# Side-chain swaps in a minibinder against Replication factor A protein 3

The target is Replication factor A protein 3 from Mesangiospermae.

Target sequence: MDMSNPAVFVNAEFLKEHVGRKVRTVVQVMQSDGDKVIGKSTDEKELVVKGNPPNALSTFVEVIGIADTIQSIEAEIWTNFGDTFDVNSYDKVCRLANGDSKHLFI

Starting binder sequence: SKEEIERADKELFKSAIYLLEILRRVQVFNKKEDVELFQKELKEFYEKYKDYKDPLIKEFLEALLNILYEVFKNYQERVARERAAAN

Co-folded model of the target and the binder:
Amino acid sequence: MDMSNPAVFVNAEFLKEHVGRKVRTVVQVMQSDGDKVIGKSTDEKELVVKGNPPNALSTFVEVIGIADTIQSIEAEIWTNFGDTFDVNSYDKVCRLANGDSKHLFI
Amino acid sequence: SKEEIERADKELFKSAIYLLEILRRVQVFNKKEDVELFQKELKEFYEKYKDYKDPLIKEFLEALLNILYEVFKNYQERVARERAAAN
């Protein structure tokens, strides 16, 4: 378990604040090819997730990677979260991680 | 003091990250021992923090638990379908 460089929880809005940093997020897969996924973030905005996705993606996927632009992530780890997901709870986690408590994730 | 509160809050978030990493192992490796570890650690995490008084921390706990339960439930349903198909 790598606890020394934790990924920052983001949605699309908070991704903009973390370019160059290790992030984690969940997207609803909208489109996939061999080199990227176009995903809907939990705040309803589109993100591009670059990398080599697994052969079978569930509807909701967690991605850990490096925020490469304000709208894209270079994925390192992909995890299928299944075909249902509580996007509202995830956004609450993201807001807490990027608000007054953000120092807890550094 | 502020430093003591911050340290305790960091331990809480570290525990939350640990749960997510165990859940990732469960998803990837599909091993009984990882499932048992996840269930044990999830129960201990809930018992440790259920009475936390800071309302912001409680909101985080509730949101995280909702996520963990749903993702774990989805995993269990997938495994059940795969096992039925193999038999």

All structures and effects come from comparing computed models of the complex, and none is measured.

## 1. I17->Q and E21->K

Predicted affinity is far lower with these two swaps in helix 1. Binder I17 originally rests against target F9, while E21 only grazes target R24 and I64. The variant cannot be placed reliably, so its contacts are unknown. Losing a hydrophobic partner for F9 is a plausible cause, but the swaps are not tested separately.

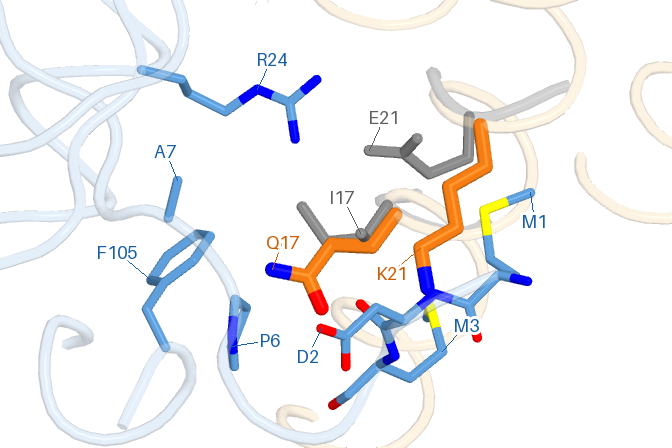
I17->Q and E21->K laid onto the earlier pose, with old side chains gray, new ones orange and target residues, including M3, P6 and R24, blue. Dashes in these pictures mark polar contacts in a single prediction; only those that persist from model to model count as bonds in the text.

## 2. V71->Y

This swap in helix 3 is predicted to destabilize the complex greatly. Valine sits against target F81 and F85, whereas tyrosine keeps F81, leaves F85 and hydrogen-bonds to target E62. The binder shifts, and its K14, R24 and E70 each lose an interaction. The ring is probably too large for the site.

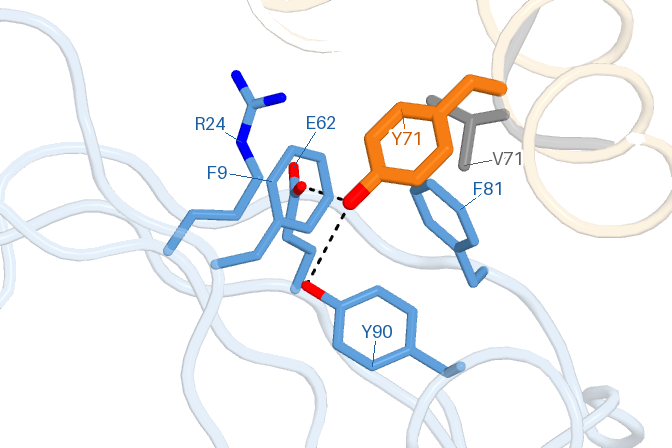
V71->Y near target E62, F81 and Y90, with the old binder laid onto the new pose.

## 3. L20->Y

Predicted affinity is essentially unchanged. Leucine in helix 1 touches target F9; tyrosine also reaches target R24 and F81 and hydrogen-bonds to E62, while binder K14 loses target M3. Burying polar groups may cost as much as the new bond returns. The starting design remains the parent sequence.

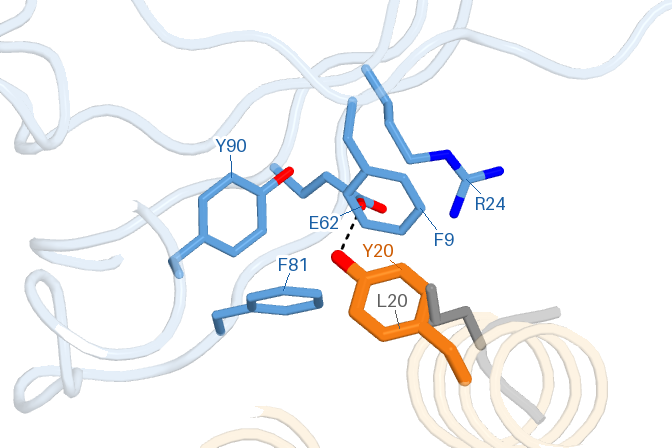
L20->Y among target F9, R24, E62 and F81.

## 4. L56->W

Tryptophan at this helix 3 position is predicted to improve binding. Leucine scarcely reaches target L96 and S101, but the larger indole lies against L96, probably burying more hydrophobic surface. Elsewhere, binder F13 gains target A97 and binder D9 loses target L104. W56 enters the parent sequence.

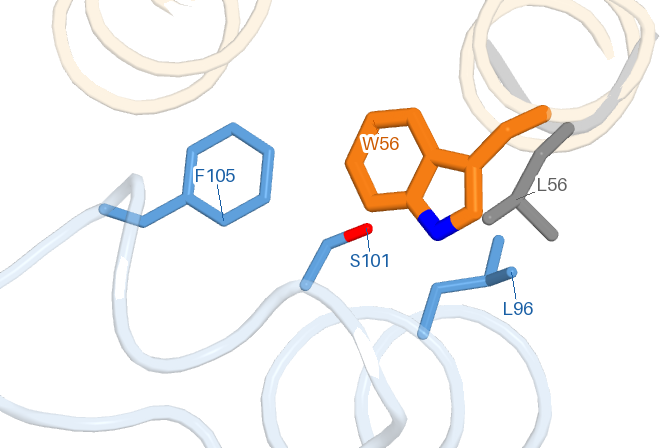
L56->W beside target L96, S101 and F105.

## 5. F13->I

The swap leaves predicted affinity about level. In the current parent sequence, F13 in helix 1 meets target F9 and A97; isoleucine meets L104 and F105 instead. Binder E6, D9 and K10 pick up contacts at target H103 or L104, while binder L20 loses target R24. The exchange appears even and is not kept.

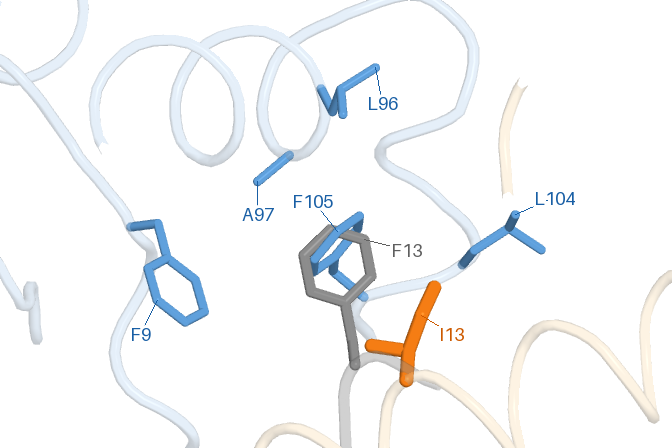
F13->I with target F9, A97, L104 and F105.

## 6. L64->F

Predicted affinity is higher, and F64 joins the parent sequence. Both side chains at this helix 3 position only brush target V93, so direct contacts do not explain the gain. Binder W56 newly touches target S101, which may reflect a subtle adjustment of the helix.

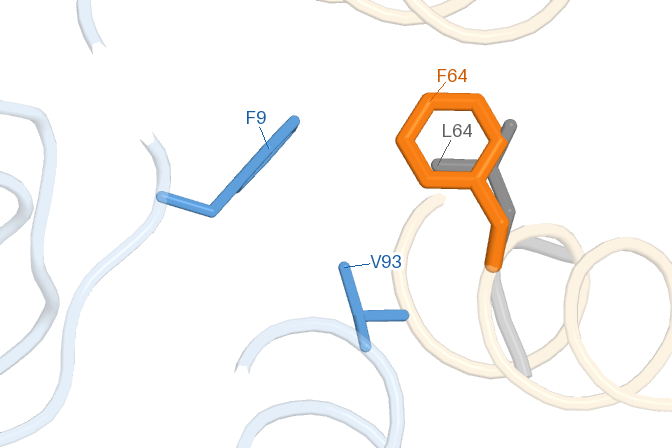
L64->F near target F9 and V93.

## 7. F13->I and E70->R

Together these swaps are predicted to stabilize the complex, and both are kept. Position 13 trades target A97 for L104 and F105, and binder E6 gains a hydrogen bond to target H103. In helix 3, arginine stays against target T84 and F85 but gives up glutamate's hydrogen bonds to T84 and the backbone of F85 and D86. F13->I alone is neutral in an earlier parent sequence, so the gain may come from R70 or from the combination.

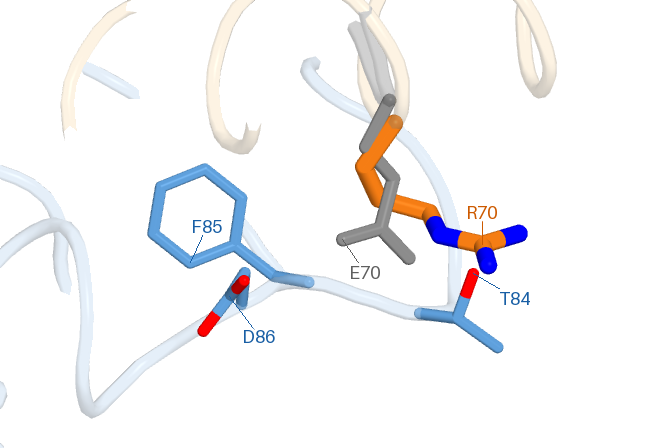
E70->R beside target T84, F85 and D86.

## 8. E6->H and N74->S

Predicted binding hardly changes. Histidine still touches target H103, without glutamate's hydrogen bond. In helix 3, the shorter serine loses asparagine's hydrogen bonds to target F81 and T84. New contacts from binder Q27 to target F81, and from binder F64 to target F9 and V93, may compensate. Neither swap is retained.

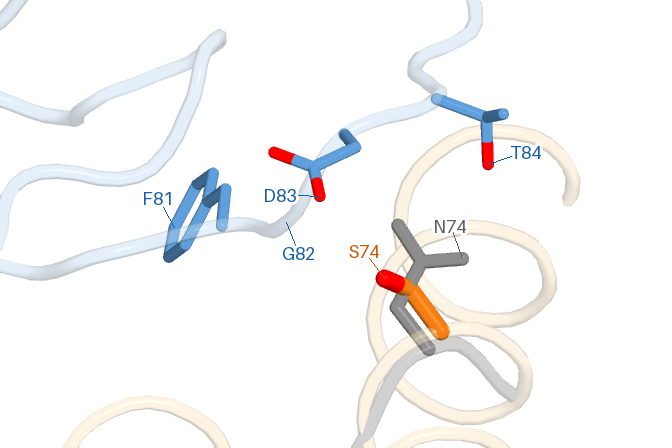
N74->S near target F81, G82, D83 and T84.

## 9. L20->N and W56->P

This pair is predicted to impair binding severely and is discarded. Asparagine exchanges leucine's contacts with target F9 and R24 for a hydrogen bond to E62. Proline makes little contact where tryptophan covers target S101, L104 and F105, and binder E59 loses its salt bridge to target K92. Lost hydrophobic surface and distortion of helix 3 by proline are both plausible causes.

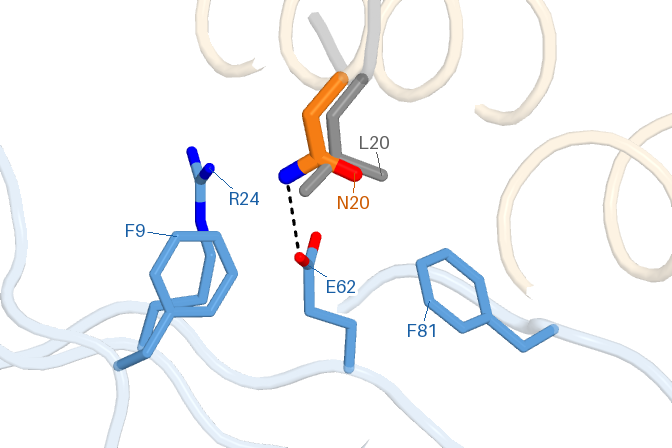
L20->N among target F9, R24, E62 and F81.

## 10. D9->Q and Q27->I

With these helix 1 swaps, predicted affinity is higher, and both enter the parent sequence. Position 9 lets go of target L104, while isoleucine keeps glutamine's contact with target T79 and adds F81. Binder W56 also gains a hydrogen bond to the backbone of target L96. A nonpolar side chain plausibly suits the F81 ring, although neither swap is tested alone.

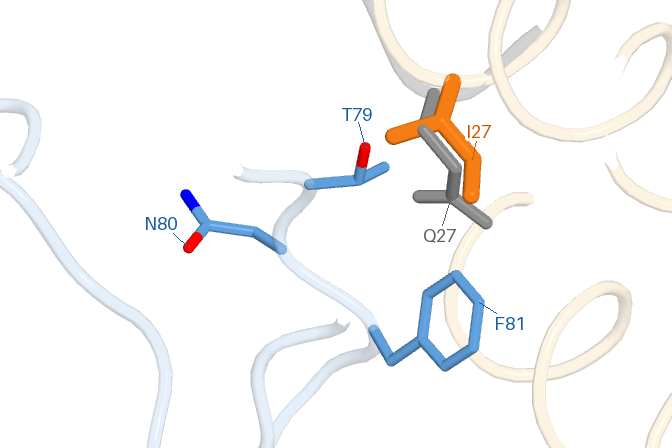
Q27->I beside target T79, N80 and F81.

## 11. W56->L and Q76->E

The complex is predicted to be about as stable as before, and the parent sequence stands. Leucine loses tryptophan's contact and backbone hydrogen bond with target L96 but finds F105, possibly an adequate substitute. Position 76 in helix 3 has no lasting target contact in either form.

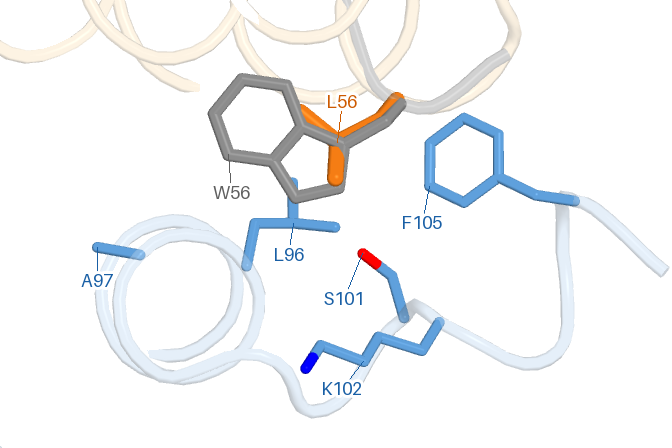
W56->L with target L96, S101 and F105.

## 12. I17->L and E21->V

These swaps have no clear effect on predicted affinity and are not kept. Leucine meets target M3 and F9 as isoleucine does, and valine preserves glutamate's contact with target M1. The unchanged partners fit the outcome, though a new hydrogen bond from binder R24 to target T79 brings no evident benefit.

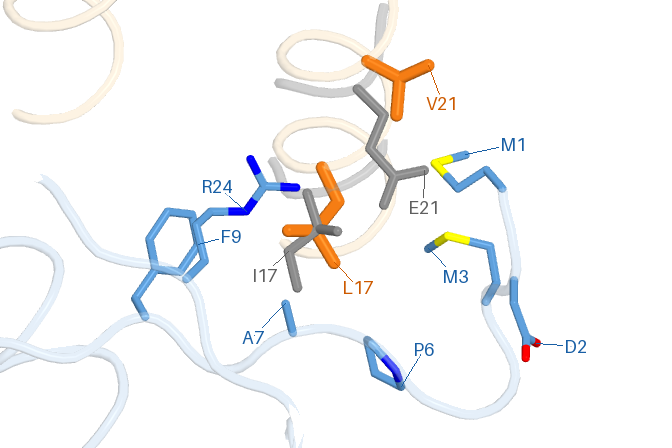
I17->L and E21->V near target M1, M3 and F9.

## 13. L20->W

Predicted affinity holds steady, so L20 stays. Tryptophan retains target F9 and R24, adds F81 and hydrogen-bonds to E62. However, binder R24 moves close to the like-charged target R24, and binder W56, I67 and N74 each lose an interaction. As with tyrosine, gains and costs seem to cancel.

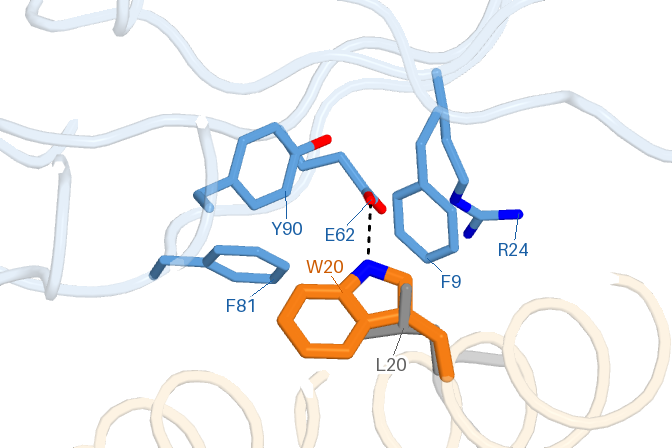
L20->W among target F9, R24, E62 and F81.

## 14. E21->S and V71->M

Predicted affinity is lower, and the pair is dropped. Serine largely withdraws from target M1. Methionine keeps valine's partners, target F81 and F85, but binder I27 loses target T79 and binder N74 loses target G82. Crowding at position 71 would agree with trial 2, although S21 may contribute.

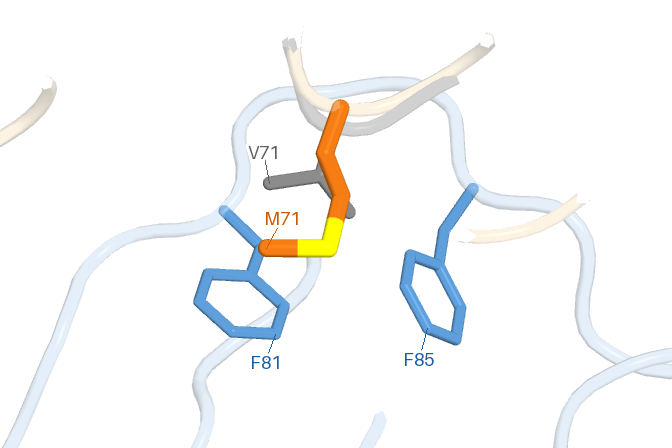
V71->M against target F81 and F85.

## 15. W56->L

On its own, this swap is predicted to leave binding much the same, and W56 stays. Leucine touches target S101 and L104 in place of L96. The advantage of tryptophan in trial 4 therefore seems to depend on the surrounding sequence. Comparison with trial 11 also suggests that Q76->E matters little.

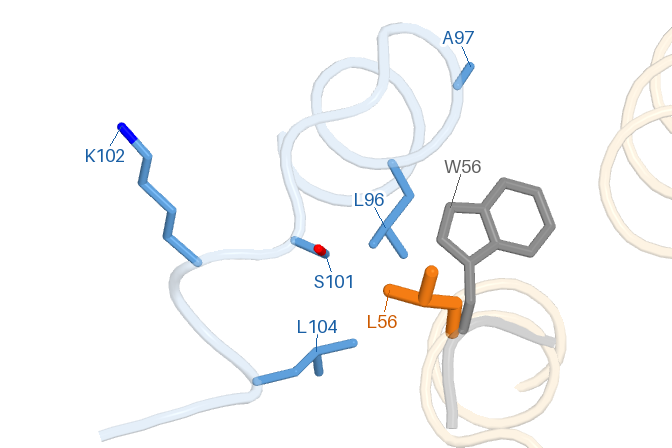
W56->L with target L96, S101 and L104.

## 16. F60->L and R70->K

Little changes in predicted affinity with these helix 3 swaps, and neither is adopted. Position 60 moves from target V93 and L96 to F105. Lysine loses arginine's contact with target F85 but hydrogen-bonds to T84. Binder W56 also switches from target L96 to F105, suggesting that hydrophobic contact is redistributed at little cost.

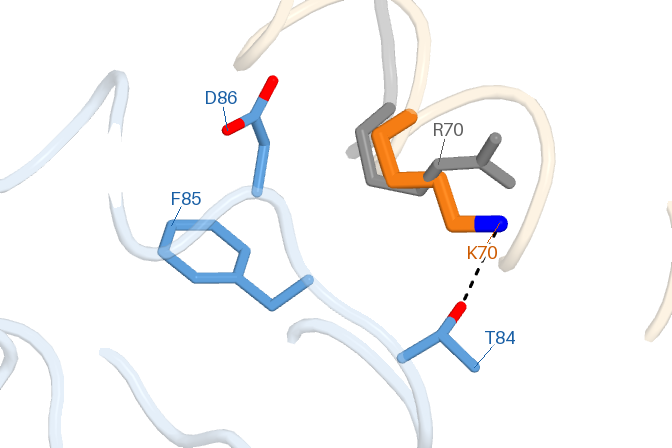
R70->K beside target T84, F85 and D86.

## 17. F60->L and V71->P

Predicted stability is comparable to that of the parent sequence, which is retained. Leucine only skims phenylalanine's partners, target V93 and L96, perhaps offset by new contacts from binder E6 and F64. Proline keeps valine's contacts with target F81 and F85. Its compact, nonpolar ring apparently fits here despite its tendency to disrupt helices.

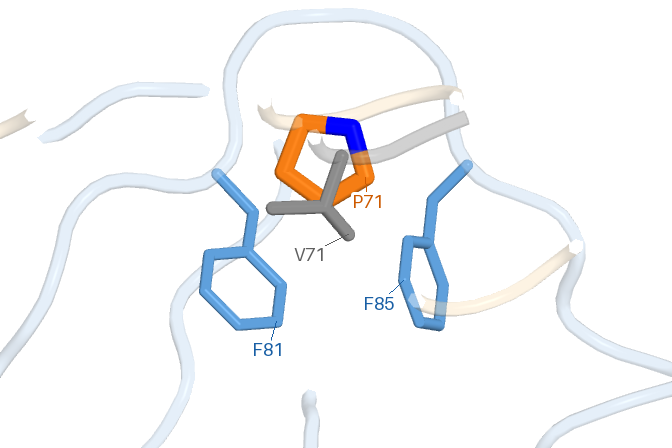
V71->P against target F81 and F85.

## The final design and what the target favors

The best design is the variant from trial 10, with far higher predicted affinity than the start. It carries D9->Q, F13->I, Q27->I, L56->W, L64->F and E70->R.

Final binder sequence: SKEEIERAQKELIKSAIYLLEILRRVIVFNKKEDVELFQKELKEFYEKYKDYKDPWIKEFLEAFLNILYRVFKNYQERVARERAAAN

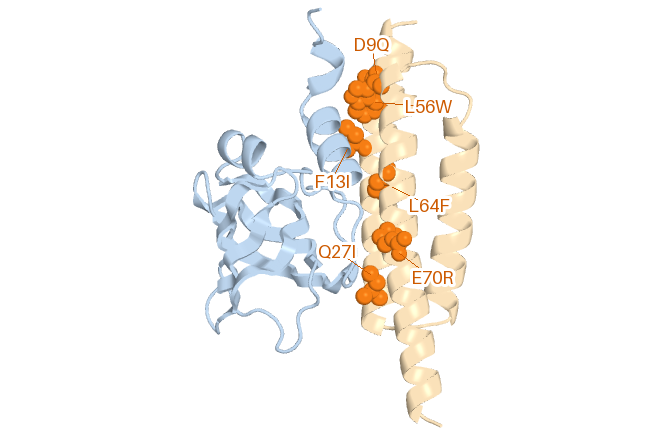
The final complex, with the target pale blue, the binder pale orange and side chains that differ from the start as orange spheres.

The predictions favor a largely hydrophobic face built from helices 1 and 3. In helix 1, binder I17 and L20 cover target F9, I13 meets target A97, and I27 lies against target strand residues T79 and F81. In helix 3, binder W56, F60, A63 and I67 follow the target helix from S89 to L96, while V71 sits against target F81 and F85. Phenylalanine is favored at binder position 64 despite little direct contact. Binder N66 and N74 supply hydrogen bonds, though those of N74 appear dispensable, and R70 lies along target T84 and F85.

Binder positions 17, 20, 56 and 60 accept other sizeable hydrophobic side chains in the backgrounds tested, whereas position 71 appears to need a compact, nonpolar one. The predictions argue against bulk at 71 and, less certainly because the swaps are paired, against polar amides at 17 or 20 and proline at 56. A hydrogen bond to target E62 is not enough by itself, since no variant that gains one has higher predicted affinity.